The target is a cytidine deaminase from the Terrabacteria group. The site is a patch of strands and loops flanked by helices, mixing hydrophobic and charged side chains.

Target sequence: MLTDELREKLIEAALEARRWAYAPYSGYSVGAALLTASGRIYDGVNVENASYPNTICAERVAVFKAVSEGEREFIAIAVVTSNGGAPCGACRQVLSEFGFDTIVLIADERRNLVAETTVGELLPRAFRKEQVVKETRASV

Starting nanobody: QLQLVESGGGLVQAGGSMRLSCAASGSIDDDIMGWHRQAPGKQRELVAAILGDVTTYDDSVKGRFTISRDNTKNTVYLQMNSLKVEDTAVYYCARSRITRSGYAYWGQGTQVTVSS

Co-folded model of the target and the binder:
């Protein structure tokens, strides 16, 4: 289990990032803080788009930043919203690419820890990378 | 001055087991402790990491390797089972501070050679 000090550190980092969320369409600001095995914390915020399918969740922003710097192993991610909402399905799927044991801290804007869980518990029937089949078009 | 000293490496046949140890000169309670490996001609890669009771593993070693720690001895272990030739590498212990920038101290490395 994470220490209380580390939980508070990640939640605070997510909350601090959250003020920069770009959420003009929903007004639902989300901050995330991803701790990787290198000891580095990567933050992220949601970035909405008028075409909603192009909206990027805070969790995915944090993941993309970390992966773009070579990170592959995640320890924990904190997600802060106004009401302690859980990560959306797309964010659960993206997180699962890097492991199901990643700890997910879900907190509200008052820093109350709403839930501590794992990616695997949030996504019990995930599409897994082991299910990706490389098809060949071998006609020669 | 933090020191990390690896031990337990050597030669082992494929399918065999080996346990690596990493003794730290100071407390490891608050740090991410990890094992990395570097095979000839390849970049160093993370194998396993532990923070408190939380562990993470590279996919290539899941189910075969177990990282653990003993804080009373300031020691981290890597139990390696079902070893394969591709596990042959120099194994390094690392201590990583949790920060926005990250920072790691490295041990000297211990050679693990898996023969077919």
């Amino acid at each position: 289990m994470l220490t209380d000090e580390l939980r508070e550190k990640l939640i605070e980092a997510a909350l601090e990032a959250r003020r920069w969320a770009y959420a003009p369409y929903s007004g639902y600001s989300v901050g995330a803080a991803l701790l990787t095995a290198s000891g580095r914390i990567y933050d992220g915020v949601n970035v909405e788009n008028a075409s909603y399918p192009n909206t990027i969740c805070a969790e995915r922003v944090a993941v993309f930043k970390a992966v773009s710097e070579g990170e592959r192993e995640f320890i924990a991610i904190a997600v802060v919203t106004s009401n302690g909402g859980a990560p959306c399905g797309a964010c659960r799927q993206v997180l699962s690419e890097f492991g199901f044991d990643t700890i997910v801290l879900i907190a509200d804007e008052r820093r109350n820890l709403v839930a501590e869980t794992t990616v695997g518990e949030l996504l019990p029937r995930a599409f897994r990378k082991e299910q990706v089949v490389k098809e060949t078009r071998a006609s020669v | 001055q933090l020191q990390l000293v690896e031990s337990g490496g050597g030669l082992v046949q494929a399918g065999g087991s080996m346990r690596l140890s990493c003794a730290a000169s100071g407390s490891i309670d608050d740090d991410i402790m990890g094992w990395h490996r570097q095979a000839p001609g390849k970049q160093r890669e993370l194998v396993a990491a532990i923070l408190g009771d939380v562990t993470t593993y590279d996919d290539s070693v899941k189910g075969r390797f177990t990282i653990s720690r003993d804080n009373t001895k300031n020691t981290v272990y890597l139990q390696m089972n079902s070893l394969k030739v591709e596990d042959t590498a120099v194994y390094y212990c690392a201590r990583s501070r949790i920060t926005r920038s990250g920072y790691a101290y490295w041990g000297q490395g211990t050679q693990v050679t898996v023969s077919s």

Numbering is sequential along each chain rather than by an antibody scheme. All structures, and the effect of every swap, are computed rather than measured. Each mutant is built on and compared with the template, the best design so far.

## Positions 100 and 101

What's the predicted effect of R100P/S101T on binding?

Negative. In the binder's CDR3, R100 forms salt bridges with target E16 and D43 and a backbone hydrogen bond to target R40, which binder S101 only grazes. The mutant cannot be placed reliably, and neither swap can be singled out.

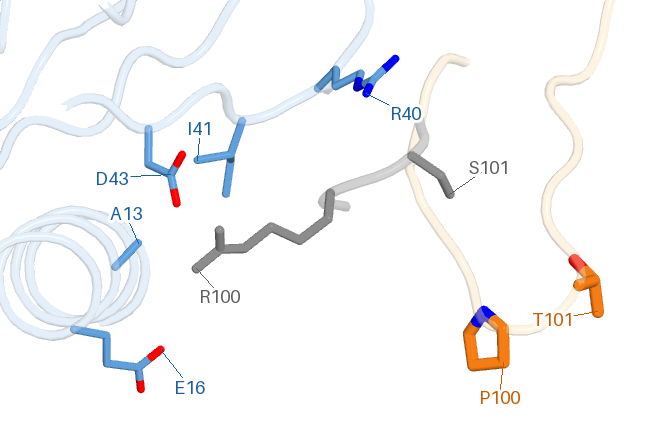
R100P/S101T overlaid on the template's pose near target E16, R40 and D43, with old side chains gray, new ones orange and target residues blue. Throughout, dashed lines are the polar contacts of just the one model drawn; the description keeps to bonds found in a majority of the models.

## Positions 53 and 99

If we swap in D53P/T99V, is the binder expected to hold on any differently?

Yes, it is predicted to lose hold. Binder D53 brushes target M1, while T99 pairs its backbone with those of target G39 and I41. Proline may strain CDR2, but the mutant's position is too uncertain to tell.

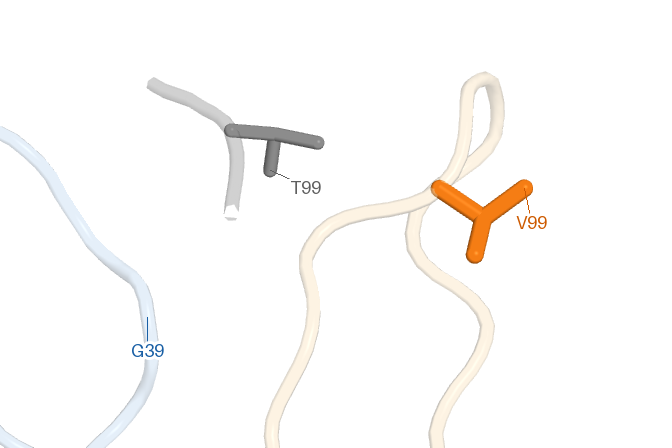
T99V overlaid on the template's pose beside target G39.

## Positions 98 and 100

True or false: relative to the template, I98V/R100P would favor predicted binding.

False; it is expected to disfavor it. Binder I98 nestles against target L6, L35 and I41. Valine shortens that hydrophobic side chain while proline removes the neighboring charge. Either could matter, and no dependable pose emerges.

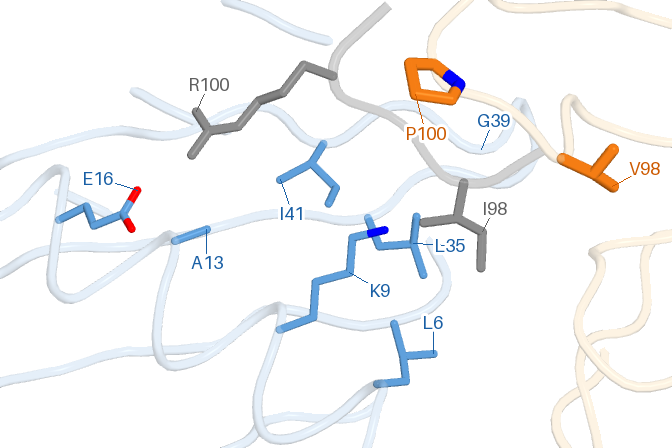
I98V/R100P overlaid on the template's pose near target L6, E16, L35 and I41.

## Positions 96 and 97

Is predicted binding enhanced by S96Y/R97Q?

No, diminished. Both original CDR3 residues skim the target loop around S38 and G39. Tyrosine may be too bulky there, although the new contacts are unresolved.

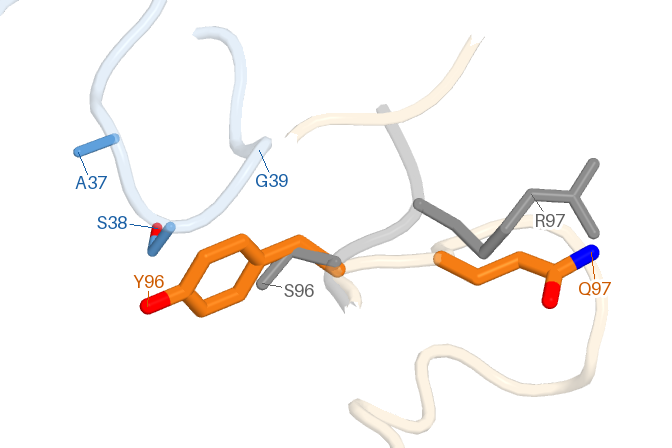
S96Y/R97Q overlaid on the template's pose beside target A37, S38 and G39.

## Positions 32 and 100

What does I32V/R100P do to modelled binding?

Weakens it. In CDR1, binder I32 rests on target A37 and I75. The mutant has no trustworthy pose, and the effect of trimming this side chain cannot be separated from the proline's.

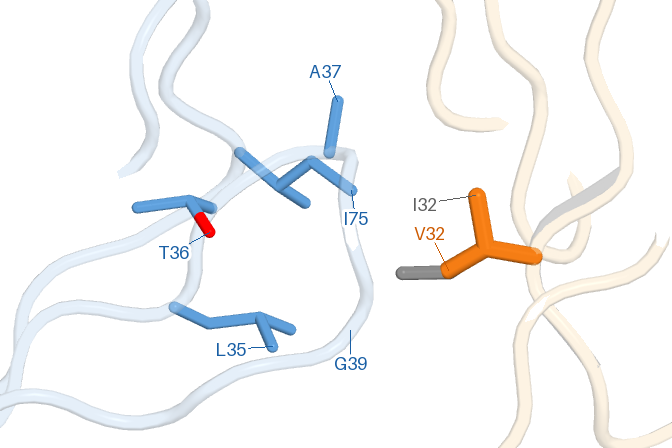
I32V overlaid on the template's pose near target A37 and I75.

## Position 100

With R100P alone, does the binder's predicted hold change?

Yes, it loosens, and the pose becomes uncertain. Proline cannot replace arginine's salt bridges to target E16 and D43, and it restricts the backbone. Either may explain the cost on this template.

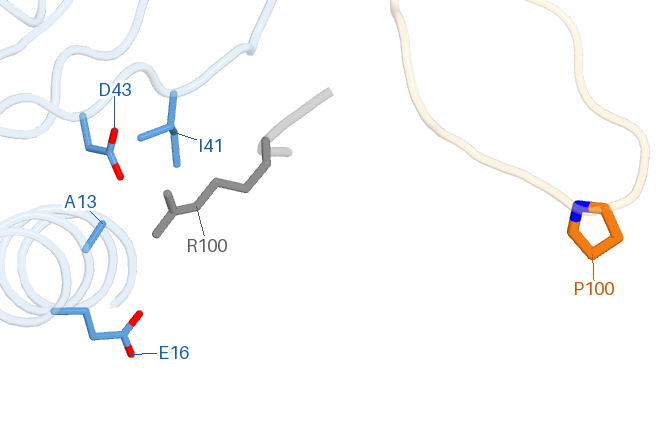
R100P overlaid on the template's pose near target E16 and D43.

## Position 96

True or false: S96T would favor computed binding.

False; it is predicted to disfavor it. Binder S96 lies lightly against target A37, S38 and G39. Threonine keeps the hydroxyl but adds a methyl group, so space may be tight, though no reliable pose confirms this.

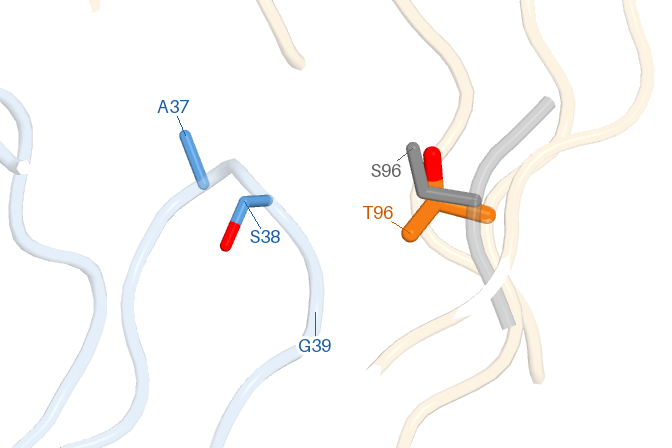
S96T beside target A37, S38 and G39.

## Positions 32 and 56

Is predicted binding enhanced by I32V/T56V?

Yes, enhanced. Binder V32 keeps the contacts with target A37 and I75. In CDR2, position 56 trades a hydrogen bond to target E73 for packing against it, and binder S96 gains a hydrogen bond to the backbone of target S38. Neither swap can take sole credit, and both enter the template.

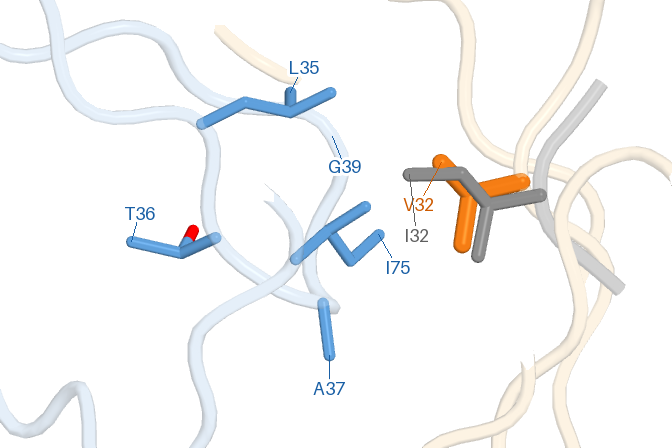
I32V among target L35, A37, G39 and I75.

## Positions 32 and 100 again

What's the predicted effect of V32S/R100D on binding?

Strongly negative. Serine puts a polar group where binder V32 meets hydrophobic target A37 and I75. Aspartate puts a negative charge where binder R100 pairs with target D43. Lost packing and repulsion are plausible causes, but the mutant cannot be confidently placed.

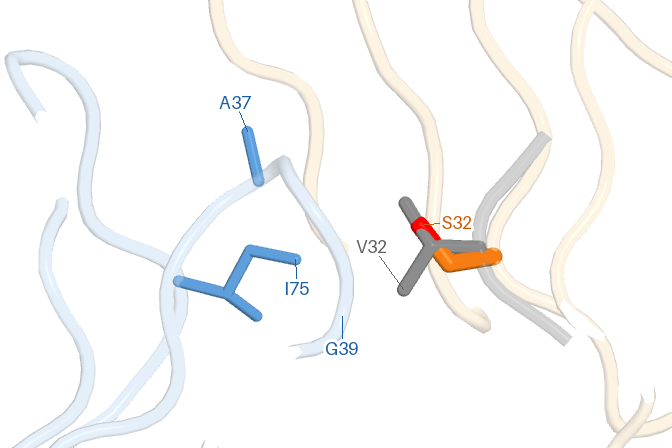
V32S overlaid on the template's pose near target A37, G39 and I75.

## Positions 32 and 53

If we swap in V32M/D53M, does the modelled grip change?

Yes, it weakens. Binder M32 keeps valine's contacts and also reaches target L35 and G39. However, M53 loses aspartate's hydrogen bond to the backbone of target M1, and binder D59 approaches the like-charged target E73. These costs may outweigh the extra packing.

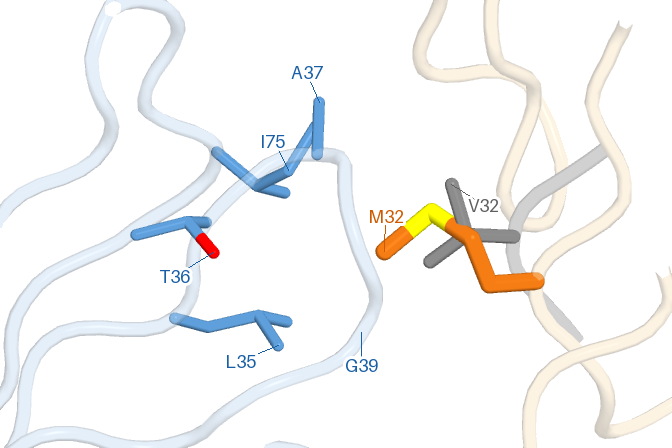
V32M among target L35, A37, G39 and I75.

## Positions 54 and 99

True or false: V54Y/T99Q would favor predicted binding.

False; it is expected to disfavor it sharply. Binder V54 sits against target M1 and I103, and T99 makes the backbone pairing with target G39 and I41. Larger side chains could crowd either spot, but without a credible pose the cause stays open.

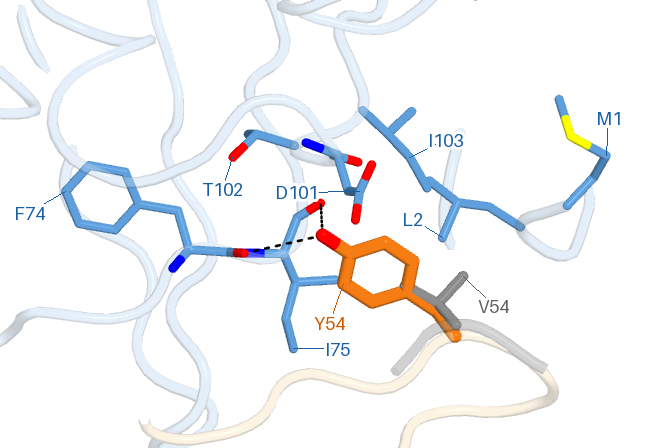
V54Y near target M1, I75 and I103.

## Positions 96 and 100

Is computed binding enhanced by S96L/R100S?

No, greatly diminished. Leucine lacks the hydroxyl that binder S96 offers to target S38, and serine at 100 cannot form a salt bridge with target D43. Both losses may contribute; the mutant's own contacts are uncertain.

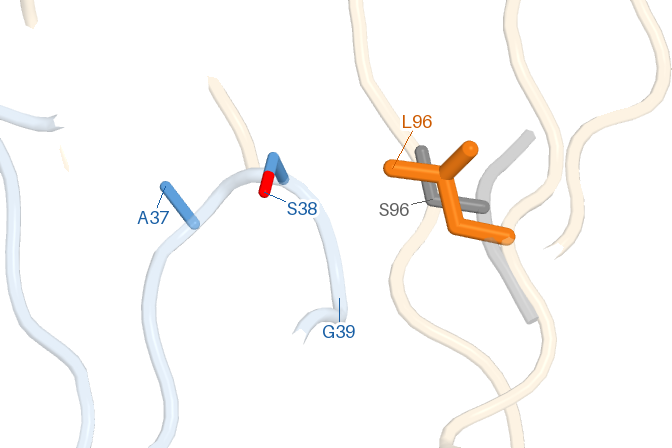
S96L beside target A37, S38 and G39.

## Position 98

What's the predicted effect of I98V alone on binding?

Strongly negative. Binder I98 fits against target L6, L35 and I41, with a backbone hydrogen bond to target K9. Valine is just one carbon smaller, yet no reliable pose remains, suggesting that this hydrophobic patch needs isoleucine's reach.

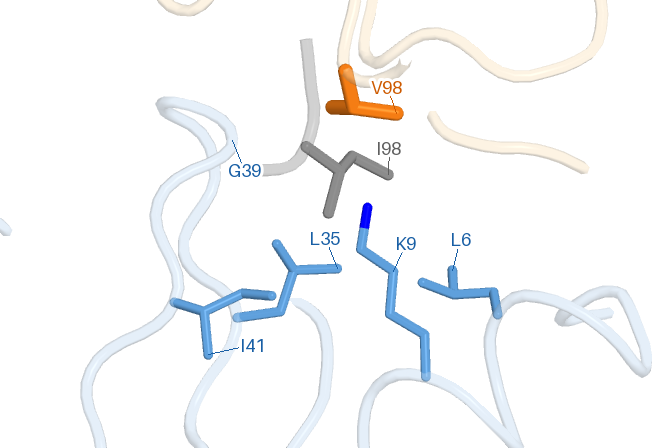
I98V overlaid on the template's pose among target L6, K9, L35 and I41.

## Position 99

With T99A, is the binder expected to hold on any differently?

Not really; about the same as before. Alanine keeps the backbone bonds to target G39 and I41, which suggests that the main chain matters most here. Elsewhere, binder A49 gains contact with target A37, while binder L51, V54 and R100 lose contacts. The template keeps T99.

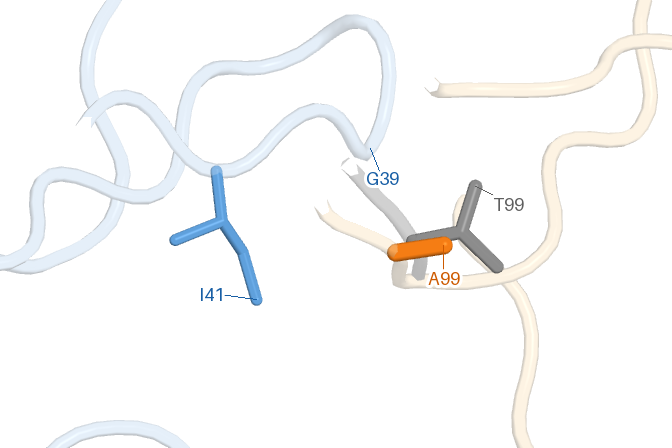
T99A beside target G39 and I41.

## Positions 97 and 100

True or false: R97E/R100P would favor predicted binding.

True, and both swaps join the template. The contacts don't explain why: binder position 97 still only grazes target G39, P100 gives up the salt bridge to target D43, and binder D59 nears the like-charged target E73. R100P alone set the starting design back, so its effect may depend on E97 or on I32V/T56V.

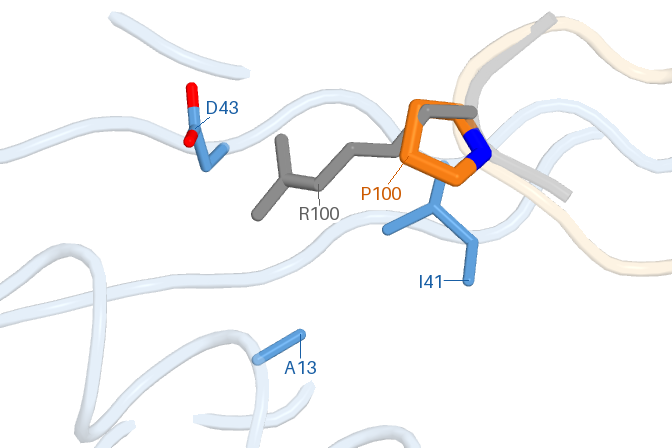
R100P near target A13, I41 and D43.

## Positions 53 and 56

Is modelled binding enhanced by D53L/V56K?

No, essentially unaltered. Binder K56 packs more widely, forms a salt bridge with target D101 and hydrogen-bonds to the backbone of target F74. Meanwhile, binder L53 loses the bond to target M1, and L51 leaves target L6. Gains and losses may cancel, and the template stands.

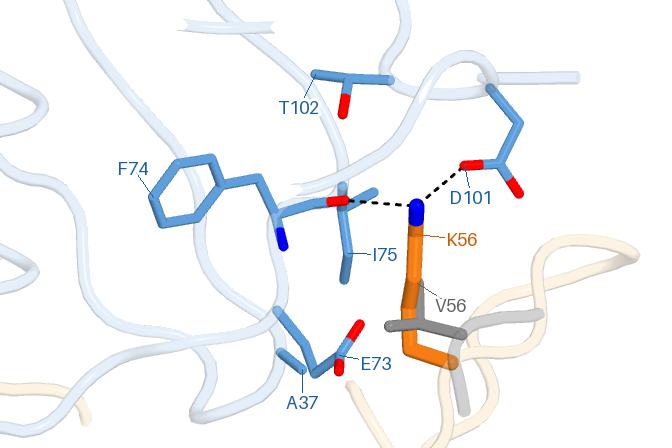
V56K near target E73, F74, I75 and D101.

## Position 56

What's the predicted effect of V56R on binding?

Positive. Valine simply leans on target E73. Arginine lies against target I75 and D101, forms a salt bridge with the latter, and hydrogen-bonds to the backbones of target F74, I75 and D101. Its long reach and multiple hydrogen-bond donors probably outweigh binder L51's lost contact with target L6. R56 enters the template.

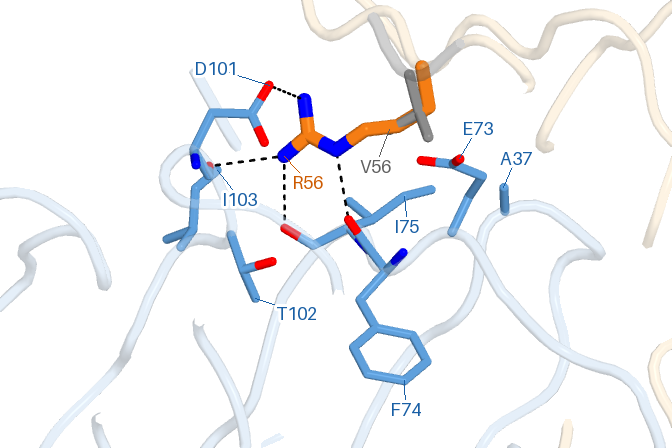
V56R near target E73, F74, I75 and D101.

## Position 56 again

If we swap in R56S, does the predicted hold change?

Yes, it weakens greatly. Serine hydrogen-bonds to target E73, as the original threonine does, but appears too short to reach target F74, I75 and D101. Binder V32 regains contact with target A37, seemingly little compensation. The template keeps R56.

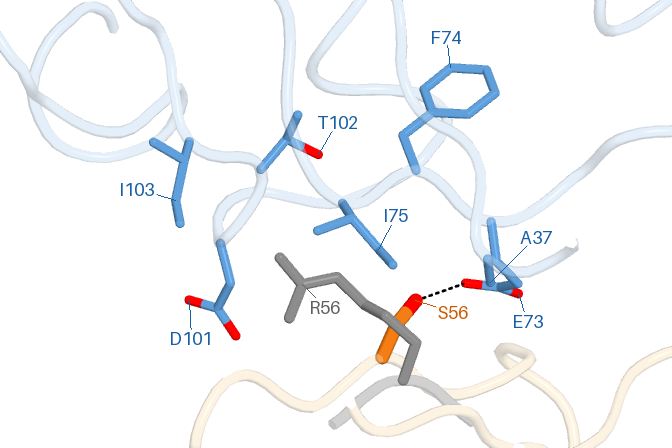
R56S near target E73, F74, I75 and D101.

## What the target wants

The best design carries I32V/T56R/R97E/R100P. It is predicted to bind far better than the start, with a confidently modelled interface.

Final sequence: QLQLVESGGGLVQAGGSMRLSCAASGSIDDDVMGWHRQAPGKQRELVAAILGDVTRYDDSVKGRFTISRDNTKNTVYLQMNSLKVEDTAVYYCARSEITPSGYAYWGQGTQVTVSS

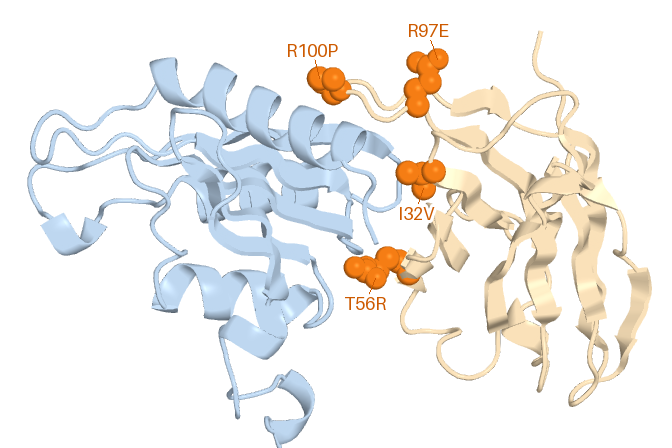
The final complex, with the target pale blue, the binder pale orange and side chains that differ from the start as orange spheres.

The predictions favor two anchors on the binder: arginine at 56, reaching target D101 and the nearby backbone, and isoleucine at 98, covering target L6, L35 and I41. Around them, they favor a modest hydrophobic residue at 32 against target I75, a small serine at 96 bonded to target S38, and backbone pairing from 99 to target G39 and I41, which threonine or alanine can supply. Aspartate at 53 may help through its bond to target M1. Proline at binder position 100 is favored only together with E97, on a template already changed at 32 and 56.

The clearest swaps to avoid are serine at 56, valine at 98 and threonine at 96. Bulky residues at 54 or 96, serine at 32 and aspartate at 100 also look unfavorable, though each appears only alongside another swap.